The surface in question lies on subunit F of an archaeal A-type ATP synthase. A 126-residue nanobody starts out covering a largely hydrophobic helix near the target's N-terminus, the loop that follows it, and parts of the C-terminal region. Every structure and binding effect described here is computed, not measured.

Target sequence: MMAELAVVGREQFVVGFQLAGIRTIFQPGDDPYRTFQEIRANKNISVVIVDEDVLNRLDLHDRSEIEDSVNPVFVPLSEEASQENLRRLIRKSVGVDLWEQK

Starting nanobody: QVQLQESGGGLVAAGGSLRLSCAASGNVSGIFAMGWYRQAPGKERELVASITVSGSENYADSVKGRFTISRDNAKNTVYLAMASLKPEDTAVYYCAALDPSFLPGLLGSGGAKVYWGQGTQVTVSS

Co-folded model of the target and the binder:
Amino acid sequence: MMAELAVVGREQFVVGFQLAGIRTIFQPGDDPYRTFQEIRANKNISVVIVDEDVLNRLDLHDRSEIEDSVNPVFVPLSEEASQENLRRLIRKSVGVDLWEQK
Amino acid sequence: QVQLQESGGGLVAAGGSLRLSCAASGNVSGIFAMGWYRQAPGKERELVASITVSGSENYADSVKGRFTISRDNAKNTVYLAMASLKPEDTAVYYCAALDPSFLPGLLGSGGAKVYWGQGTQVTVSS
Repeated sequence: MMAELAVVGREQFVVGFQLAGIRTIFQPGDDPYRTFQEIRANKNISVVIVDEDVLNRLDLHDRSEIEDSVNPVFVPLSEEASQENLRRLIRKSVGVDLWEQK
Repeated sequence: QVQLQESGGGLVAAGGSLRLSCAASGNVSGIFAMGWYRQAPGKERELVASITVSGSENYADSVKGRFTISRDNAKNTVYLAMASLKPEDTAVYYCAALDPSFLPGLLGSGGAKVYWGQGTQVTVSS
């Protein structure tokens, strides 16, 4: 039983993951912090891929709270060191490695 | 440069059926997945169904059991067979295609590439 993987971001960001087979997506409205709190309240979500543009809309204190979260873990795509782990999580979720396309 | 052309929309009575088609042209060799979104007036665009080149299918809960997505890889065309249509299915239906270069471009929110069609209207009368 896999922990649920979610994606939060603008439409352009989330639609790509959704087409690839990720079922749980969030598109923040005017208050992105509220969206993050909704995600944190869902006990089934353990990892969240985050559109960096959404994080940039948070003030410093709110951004630190999200970046420090351990349940769920929020993973912005801007971190170089975490990309191999992110690729593995995506592959487990969708059954293919999107970065190995011809 | 991928172009998507939808067809098959129209007016249909509740309980009826329609089949949408979406043909992809241009630089199609990089397309990994295609799918259908819909947008009703005053609502956000939502995923209806998607299919990957490997044949993996996903459906919105609201259409499971009524809609079937399929793909003809040789023609780069996807189909949405819609049955048991309800007035709530009334929307503009958009074809979308994912080029995998989209995901590497997400470092810093760069140029993601999901291609969209112009949309086709589906109207289900009660």

Numbering runs sequentially along each chain, without an antibody scheme. Residues belong to the nanobody unless marked as the target's. Each round mutates the best design so far, called the template, and is compared with it.

Q: Round 1 combines G35Y in CDR1, N58E in CDR2 and S109K in CDR3. G35 grazes target L19, N58 hydrogen-bonds to target R23, and S109 has no steady contact. What happens?

A: The modelled interaction gets much weaker, with no reliable pose, and the template stays. A tyrosine may not fit where glycine lies so close to the helix, although any of the three mutations could be responsible.

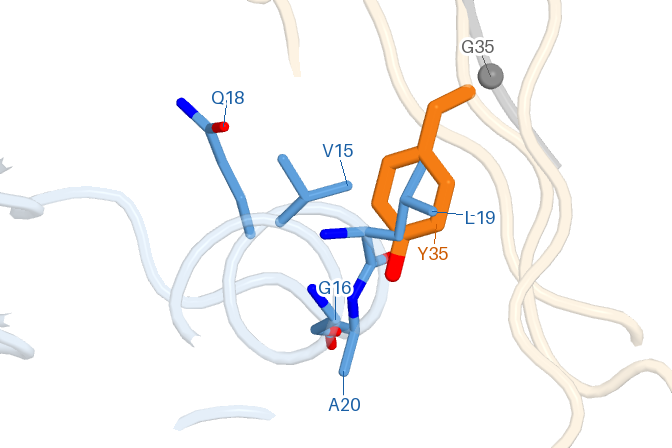
G35Y near target Q18 and L19, with the variant laid onto the template's pose (old side chain gray, new one orange, target residues blue). In every panel, a dashed line is a polar contact in that particular model; only those that persist from model to model count as bonds in the text.

Q: Neither P104 nor S109, both in CDR3, touches the target steadily. What do P104R and S109G do?

A: Predicted stability is about the same, so neither is kept. R104 only brushes target E79 and E100, G109 stays out of contact, and F102 loses target F13. In this pose the arginine seems to find no firm partner.

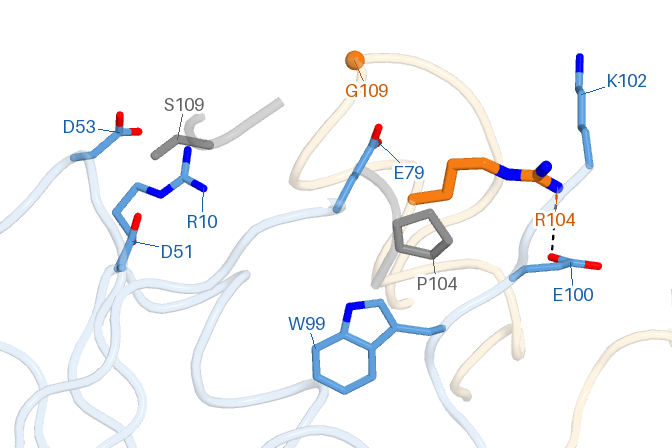
P104R and S109G, with target residues including E79 and E100.

Q: F32 in CDR1 packs against target A20, V96 and L98, while S50 in CDR2 rests on target L19. How does F32Y with S50R fare?

A: The pair is predicted to stabilize the complex and enters the template. Y32 keeps the same partners, while R50 still packs on target L19 and now hydrogen-bonds to its backbone. The pose shifts: L98 gains target A20 and L107 gains target F13, while Y37 stops packing on target Q18, and Y59 and D61 release target R23. Arginine plausibly suits this spot because its stem can cover the leucine while its tip reaches a carbonyl at the helix end.

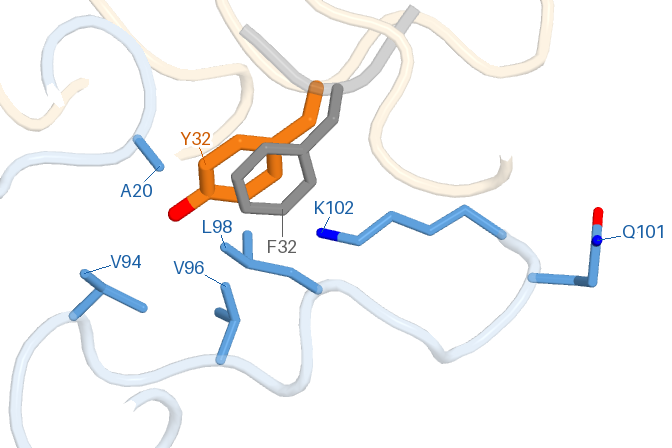
F32Y beside target A20, V96 and L98.

Q: Next come S29F in CDR1 and L103T and G111E in CDR3. Of the old residues, only L103 has a steady contact, with target L98. What is the effect?

A: The modelled interaction is essentially unchanged, and the template stands. F29 finds no partner, T103 packs on target W99, and E111 skims target R10, Q12 and F13. In a shifted pose, R50 gains backbone hydrogen bonds to target Q18 and G21, but Y32, Y37 and L98 each give up some packing. Gains and losses may cancel.

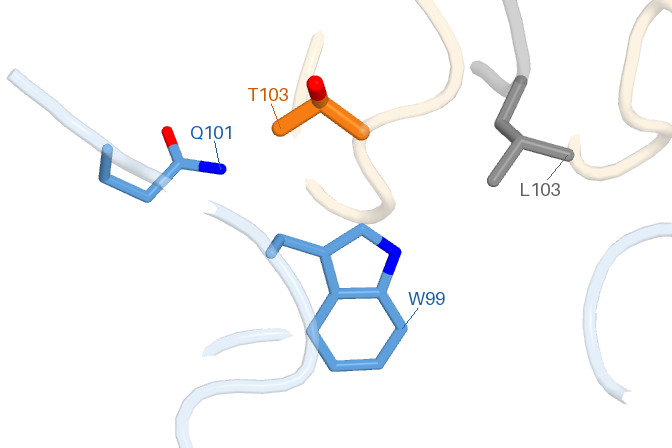
L103T with target W99 and Q101, the template laid onto the new pose.

Q: Round 5 pairs L103T with E57T in CDR2 and F102W in CDR3. L103 lies against target L98, while E57 and F102 have no steady contact in this template. Which way does it go?

A: The modelled interaction gets stronger, and all three mutations carry forward. Their own contacts explain little: T57 grazes target R23, W102 grazes target Q83 and R87, and T103 has none. The benefit may come from a shift in pose, which moves Y32 from target V96 onto the hydrophobic I90 and V94 of the target's C-terminal helix. R45 also gains packing on target E11, while L107 leaves target F13.

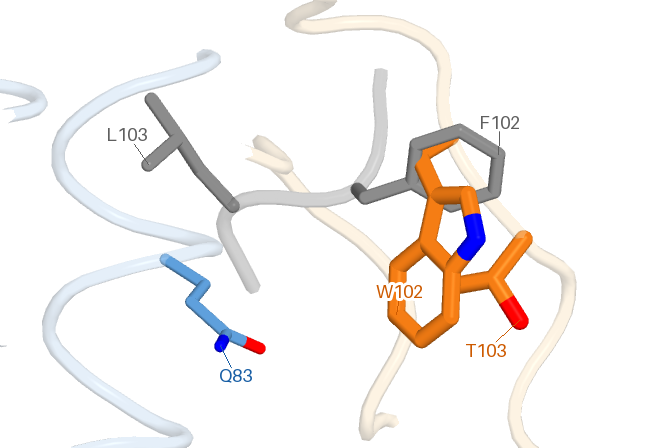
L103T and F102W with target Q83, the template laid onto the new pose.

Q: In CDR3, W102 lightly touches target Q83 and R87, and V114 packs on target V15 and L19. What follows from W102L and V114F?

A: They are predicted to destabilize the complex greatly and are dropped. L102 has no steady contact, F114 packs on target G16 and L86 instead of the valine's partners, and L98 loses target I90. The ring may be too large to sit as valine does, though losing the tryptophan could also matter.

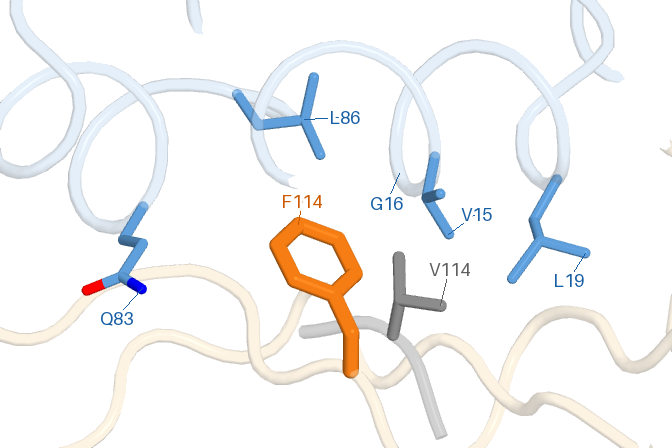
V114F among target V15, G16, L19 and L86.

Q: Consider Y59I in CDR2 with A97Y and L98I in CDR3. Y59 now has no steady contact, A97 grazes target L19, and L98 packs on target L19, A20 and I90. How does the complex respond?

A: The modelled interaction becomes far weaker, and the template is retained. No dependable pose emerges, so explanations are tentative. L98 bridges two target helices, and isoleucine, which branches nearer the backbone, may fit that space poorly. The bulk of Y97 is another suspect.

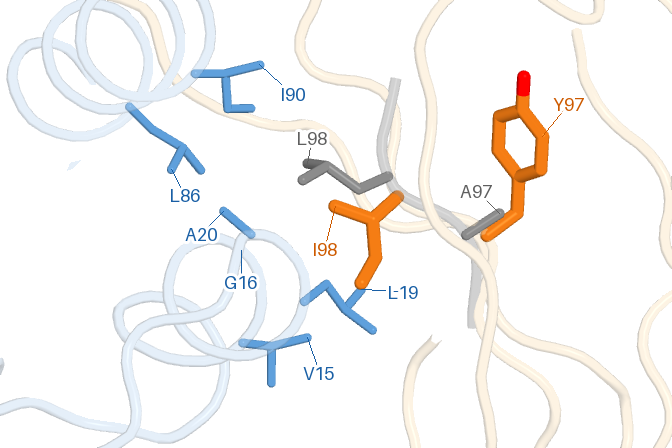
L98I and A97Y near target L19, A20 and I90, the variant laid onto the template's pose.

Q: Round 8 puts L98I with A33Q in CDR1 and G110D in CDR3. L98 spans target L19, A20 and I90, A33 packs on target L19, and G110 brushes target E84 and R87. What is the result?

A: Strong destabilization is predicted, again without a trustworthy pose, and nothing is kept. L98I is shared with the previous round, but glutamine could also crowd target L19, and aspartate could be repelled by target E84.

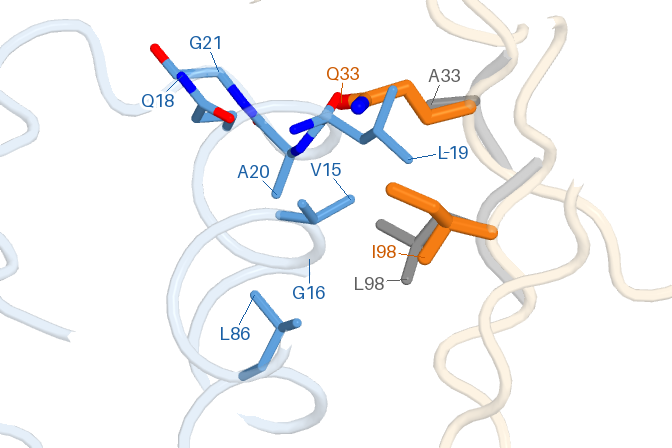
L98I and A33Q near target L19 and A20, the variant laid onto the template's pose.

Q: What about L98R with G111I? L98 sits against target L19, A20 and I90, and G111 just reaches target Q83, E84 and R87.

A: The modelled interaction gets much weaker, the nanobody has no convincing placement, and the template stays. Burying a charge among hydrophobic side chains is probably costly, and isoleucine at 111 may also restrict the loop.

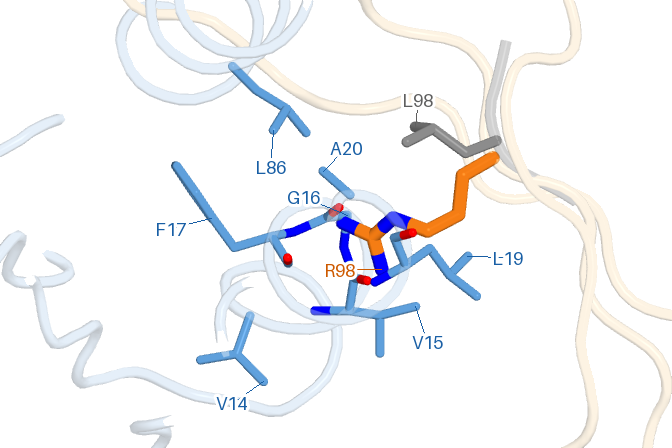
L98R near target G16, L19, A20 and L86, the variant laid onto the template's pose.

Q: R50 packs on target L19 and hydrogen-bonds to its backbone, while G111 skims target Q83, E84 and R87. What do R50S and G111E bring?

A: This pair is predicted to destabilize the complex and is set aside. S50 keeps the packing but not the hydrogen bond. E111 forms a salt bridge with target R10 and packs on target Q12, but as the pose shifts, Y32 slips from target I90 and V94 back to V96, and N58 loses its bond to the backbone of target G21. The new salt bridge apparently does not repay those losses.

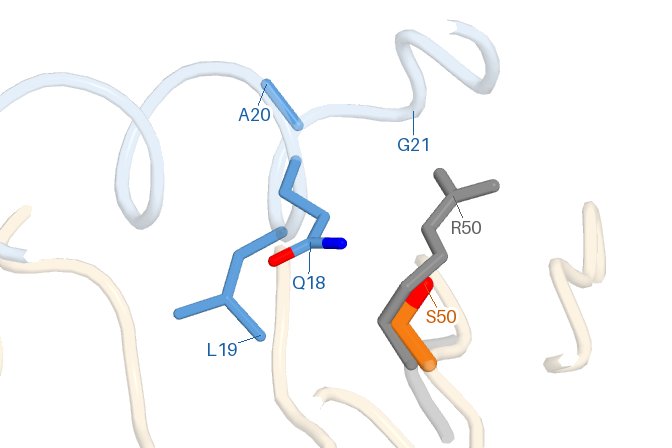
R50S beside target Q18, L19, A20 and G21.

Q: Round 11 makes A96W and G111S in CDR3. A96 lightly touches target L19, as G111 does target Q83, E84 and R87. Does the interaction change?

A: It gets far weaker in the model, with no reliable pose, so the template holds. Tryptophan probably needs more room than exists beside target L19, though the serine's part cannot be separated.

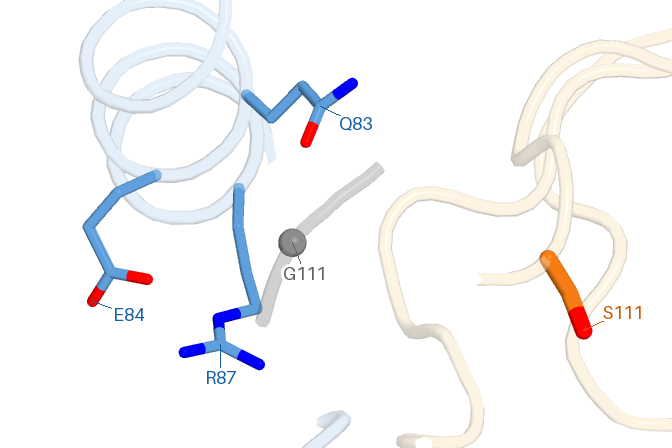
G111S near target Q83, E84 and R87, the variant laid onto the template's pose.

Q: G30 in CDR1 has no steady contact, and A96 grazes target L19. How do G30P and A96N turn out?

A: A large destabilization is predicted, and both are discarded. The nanobody adopts a different pose, with N96 packed on target L19 and P30 out of contact. A polar amide may be a poor neighbor for the leucine, or proline may distort CDR1.

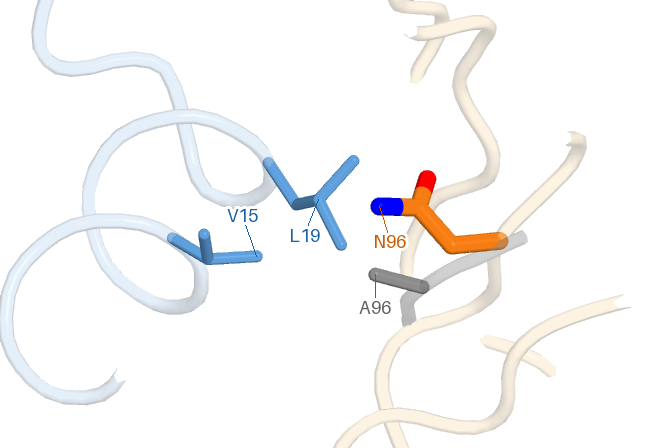
A96N with target V15 and L19.

Q: Y32 packs on target I90 and V94, A33 packs on target L19, and N58 hydrogen-bonds to target R23 and the backbone of target G21. What comes of Y32W, A33F and N58Q?

A: The modelled interaction weakens sharply, leaving the template in place. W32 packs on target I90, L98 and W99, and F33 on target L19, A20 and I90. Q58 holds target G21 but loses the bond to target R23. The nanobody's L98 loses target A20 and I90, suggesting that the larger rings displace existing packing.

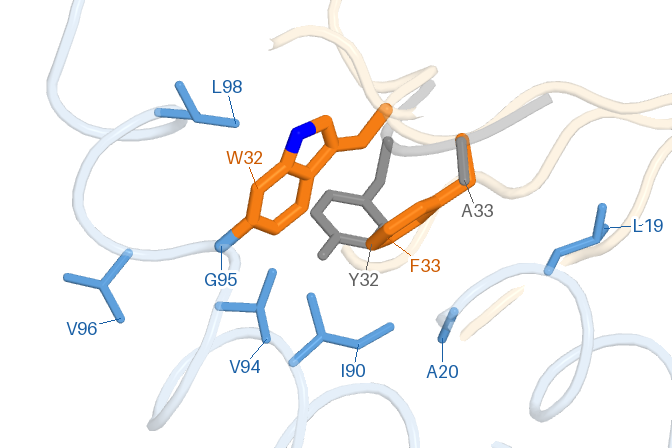
Y32W and A33F among target L19, A20, I90, V94 and L98.

Q: Round 14 tries A33S, N58Q and G111T. A33 rests on target L19, N58 bonds to target G21 and R23, and G111 brushes target Q83, E84 and R87. What is the outcome?

A: The mutations are predicted to destabilize the complex and are not kept. S33 hydrogen-bonds to the backbone of target L19, and T111 packs on target Q83. However, Q58 merely packs on target R23, and A112 loses its backbone-to-backbone bond with target Q83. Glutamine may be too long to reproduce asparagine's bonding.

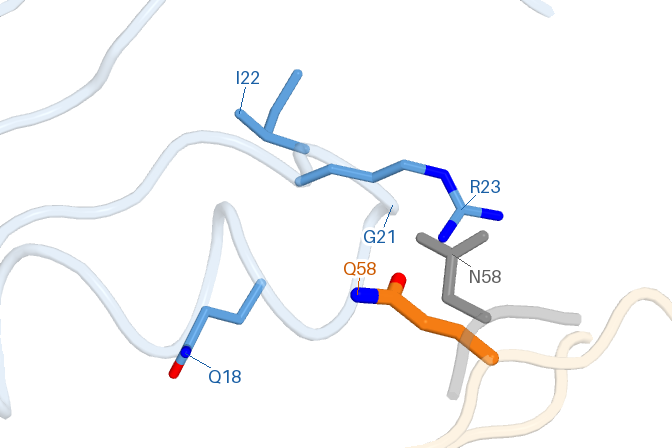
N58Q beside target G21, I22 and R23.

Q: A33 touches target L19, N58 bonds to target G21 and R23, and V114 packs on target V15 and L19. What happens with A33G, N58R and V114Y?

A: The modelled interaction gets much weaker, no credible pose remains, and the template is unchanged. Each mutation offers a possible cause: glycine removes a packing methyl group, arginine brings positive charge toward target R23, and tyrosine adds bulk at 114, as phenylalanine did.

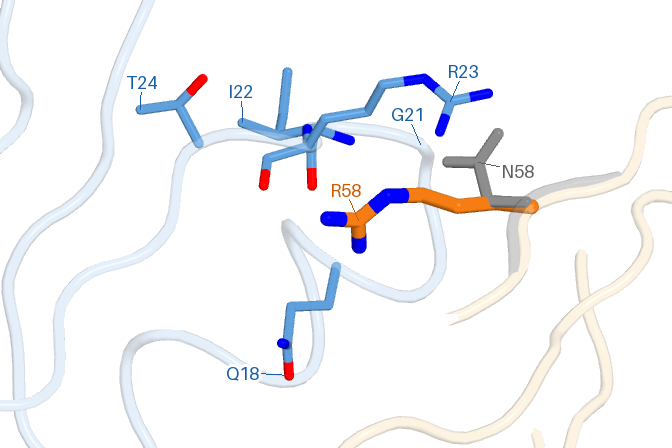
N58R near target G21 and R23, the variant laid onto the template's pose.

Q: Round 16 combines Y32F, R50S and, in CDR3, P100A. Y32 packs on target I90 and V94, R50 packs on and bonds to target L19, and P100 packs on target I90. Where does this lead?

A: Destabilization is predicted, so the template stays. In a shifted pose F32 packs on target A20, S50 retains only its packing, and A100 has no steady contact. L98 loses target I90, N58 loses target G21, and A112 loses its bond to target Q83. The hold on the C-terminal helix seems to loosen. Both rounds containing R50S go this way, which supports arginine at 50 without isolating it.

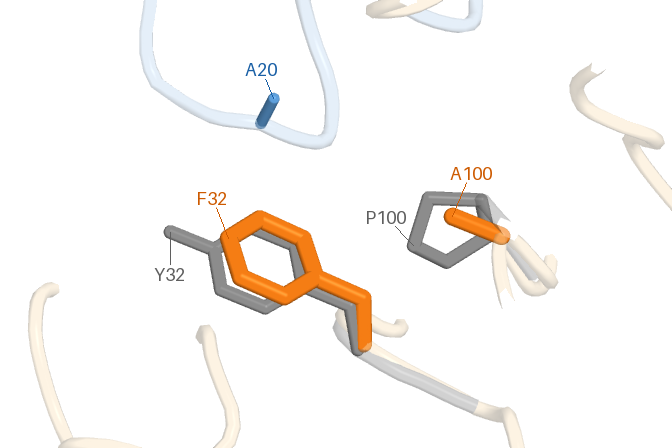
Y32F and P100A with target A20, the template laid onto the new pose.

Q: In CDR3, P100 packs on target I90 and P104 has no steady contact. What do P100L and P104R do?

A: The modelled interaction gets stronger, and both join the template. L100 keeps the contact with target I90. R104 packs on target E80, hydrogen-bonds to target Q83 and forms a salt bridge with target E84. R50 also gains packing on target G21, and A112 on target R87. P104R brought no predicted gain in round 2, so the intervening shifts, perhaps helped by L100, may have brought this acidic patch within reach.

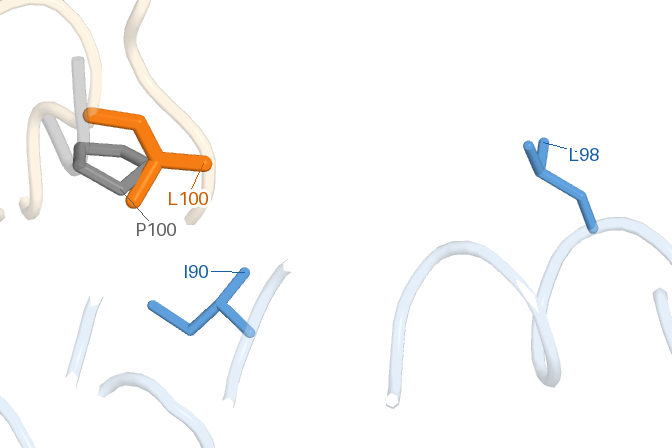
P100L with target I90 and L98.

The round 17 design is the best overall. It carries F32Y, S50R, E57T, P100L, F102W, L103T and P104R, and its modelled interaction is much stronger than at the start, with a confidently predicted interface.

Final nanobody: QVQLQESGGGLVAAGGSLRLSCAASGNVSGIYAMGWYRQAPGKERELVARITVSGSTNYADSVKGRFTISRDNAKNTVYLAMASLKPEDTAVYYCAALDLSWTRGLLGSGGAKVYWGQGTQVTVSS

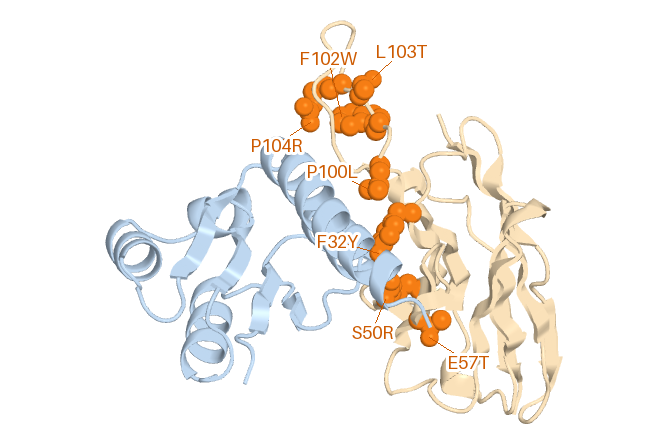
The final complex, with the target pale blue, the nanobody pale orange and the side chains that differ from the start as orange spheres.

For this target, the predictions favor a close hydrophobic fit around its V15, L19 and A20 that extends to its L86, I90 and V94. That means alanine at nanobody position 33, valine at 114, leucine at 98 to bridge the two helices, and tyrosine at 32 with leucine at 100 against the C-terminal helix. The framework residues Y37, L47 and W116, which are never varied, cover target V15 and Q18.

Around that core, the predictions favor polar groups with the right reach: R50 to the backbone of target L19, N58 to target G21 and R23, R45 to target E11, R104 to target Q83 and E84, and the backbone of A112 to target Q83.

They disfavor designs with added bulk at 33, 35, 96, 97 or 114, a replacement for L98 or N58, or serine in place of R50, even where new contacts appear. Because every round changes several residues, these preferences are inferences from combinations of mutations.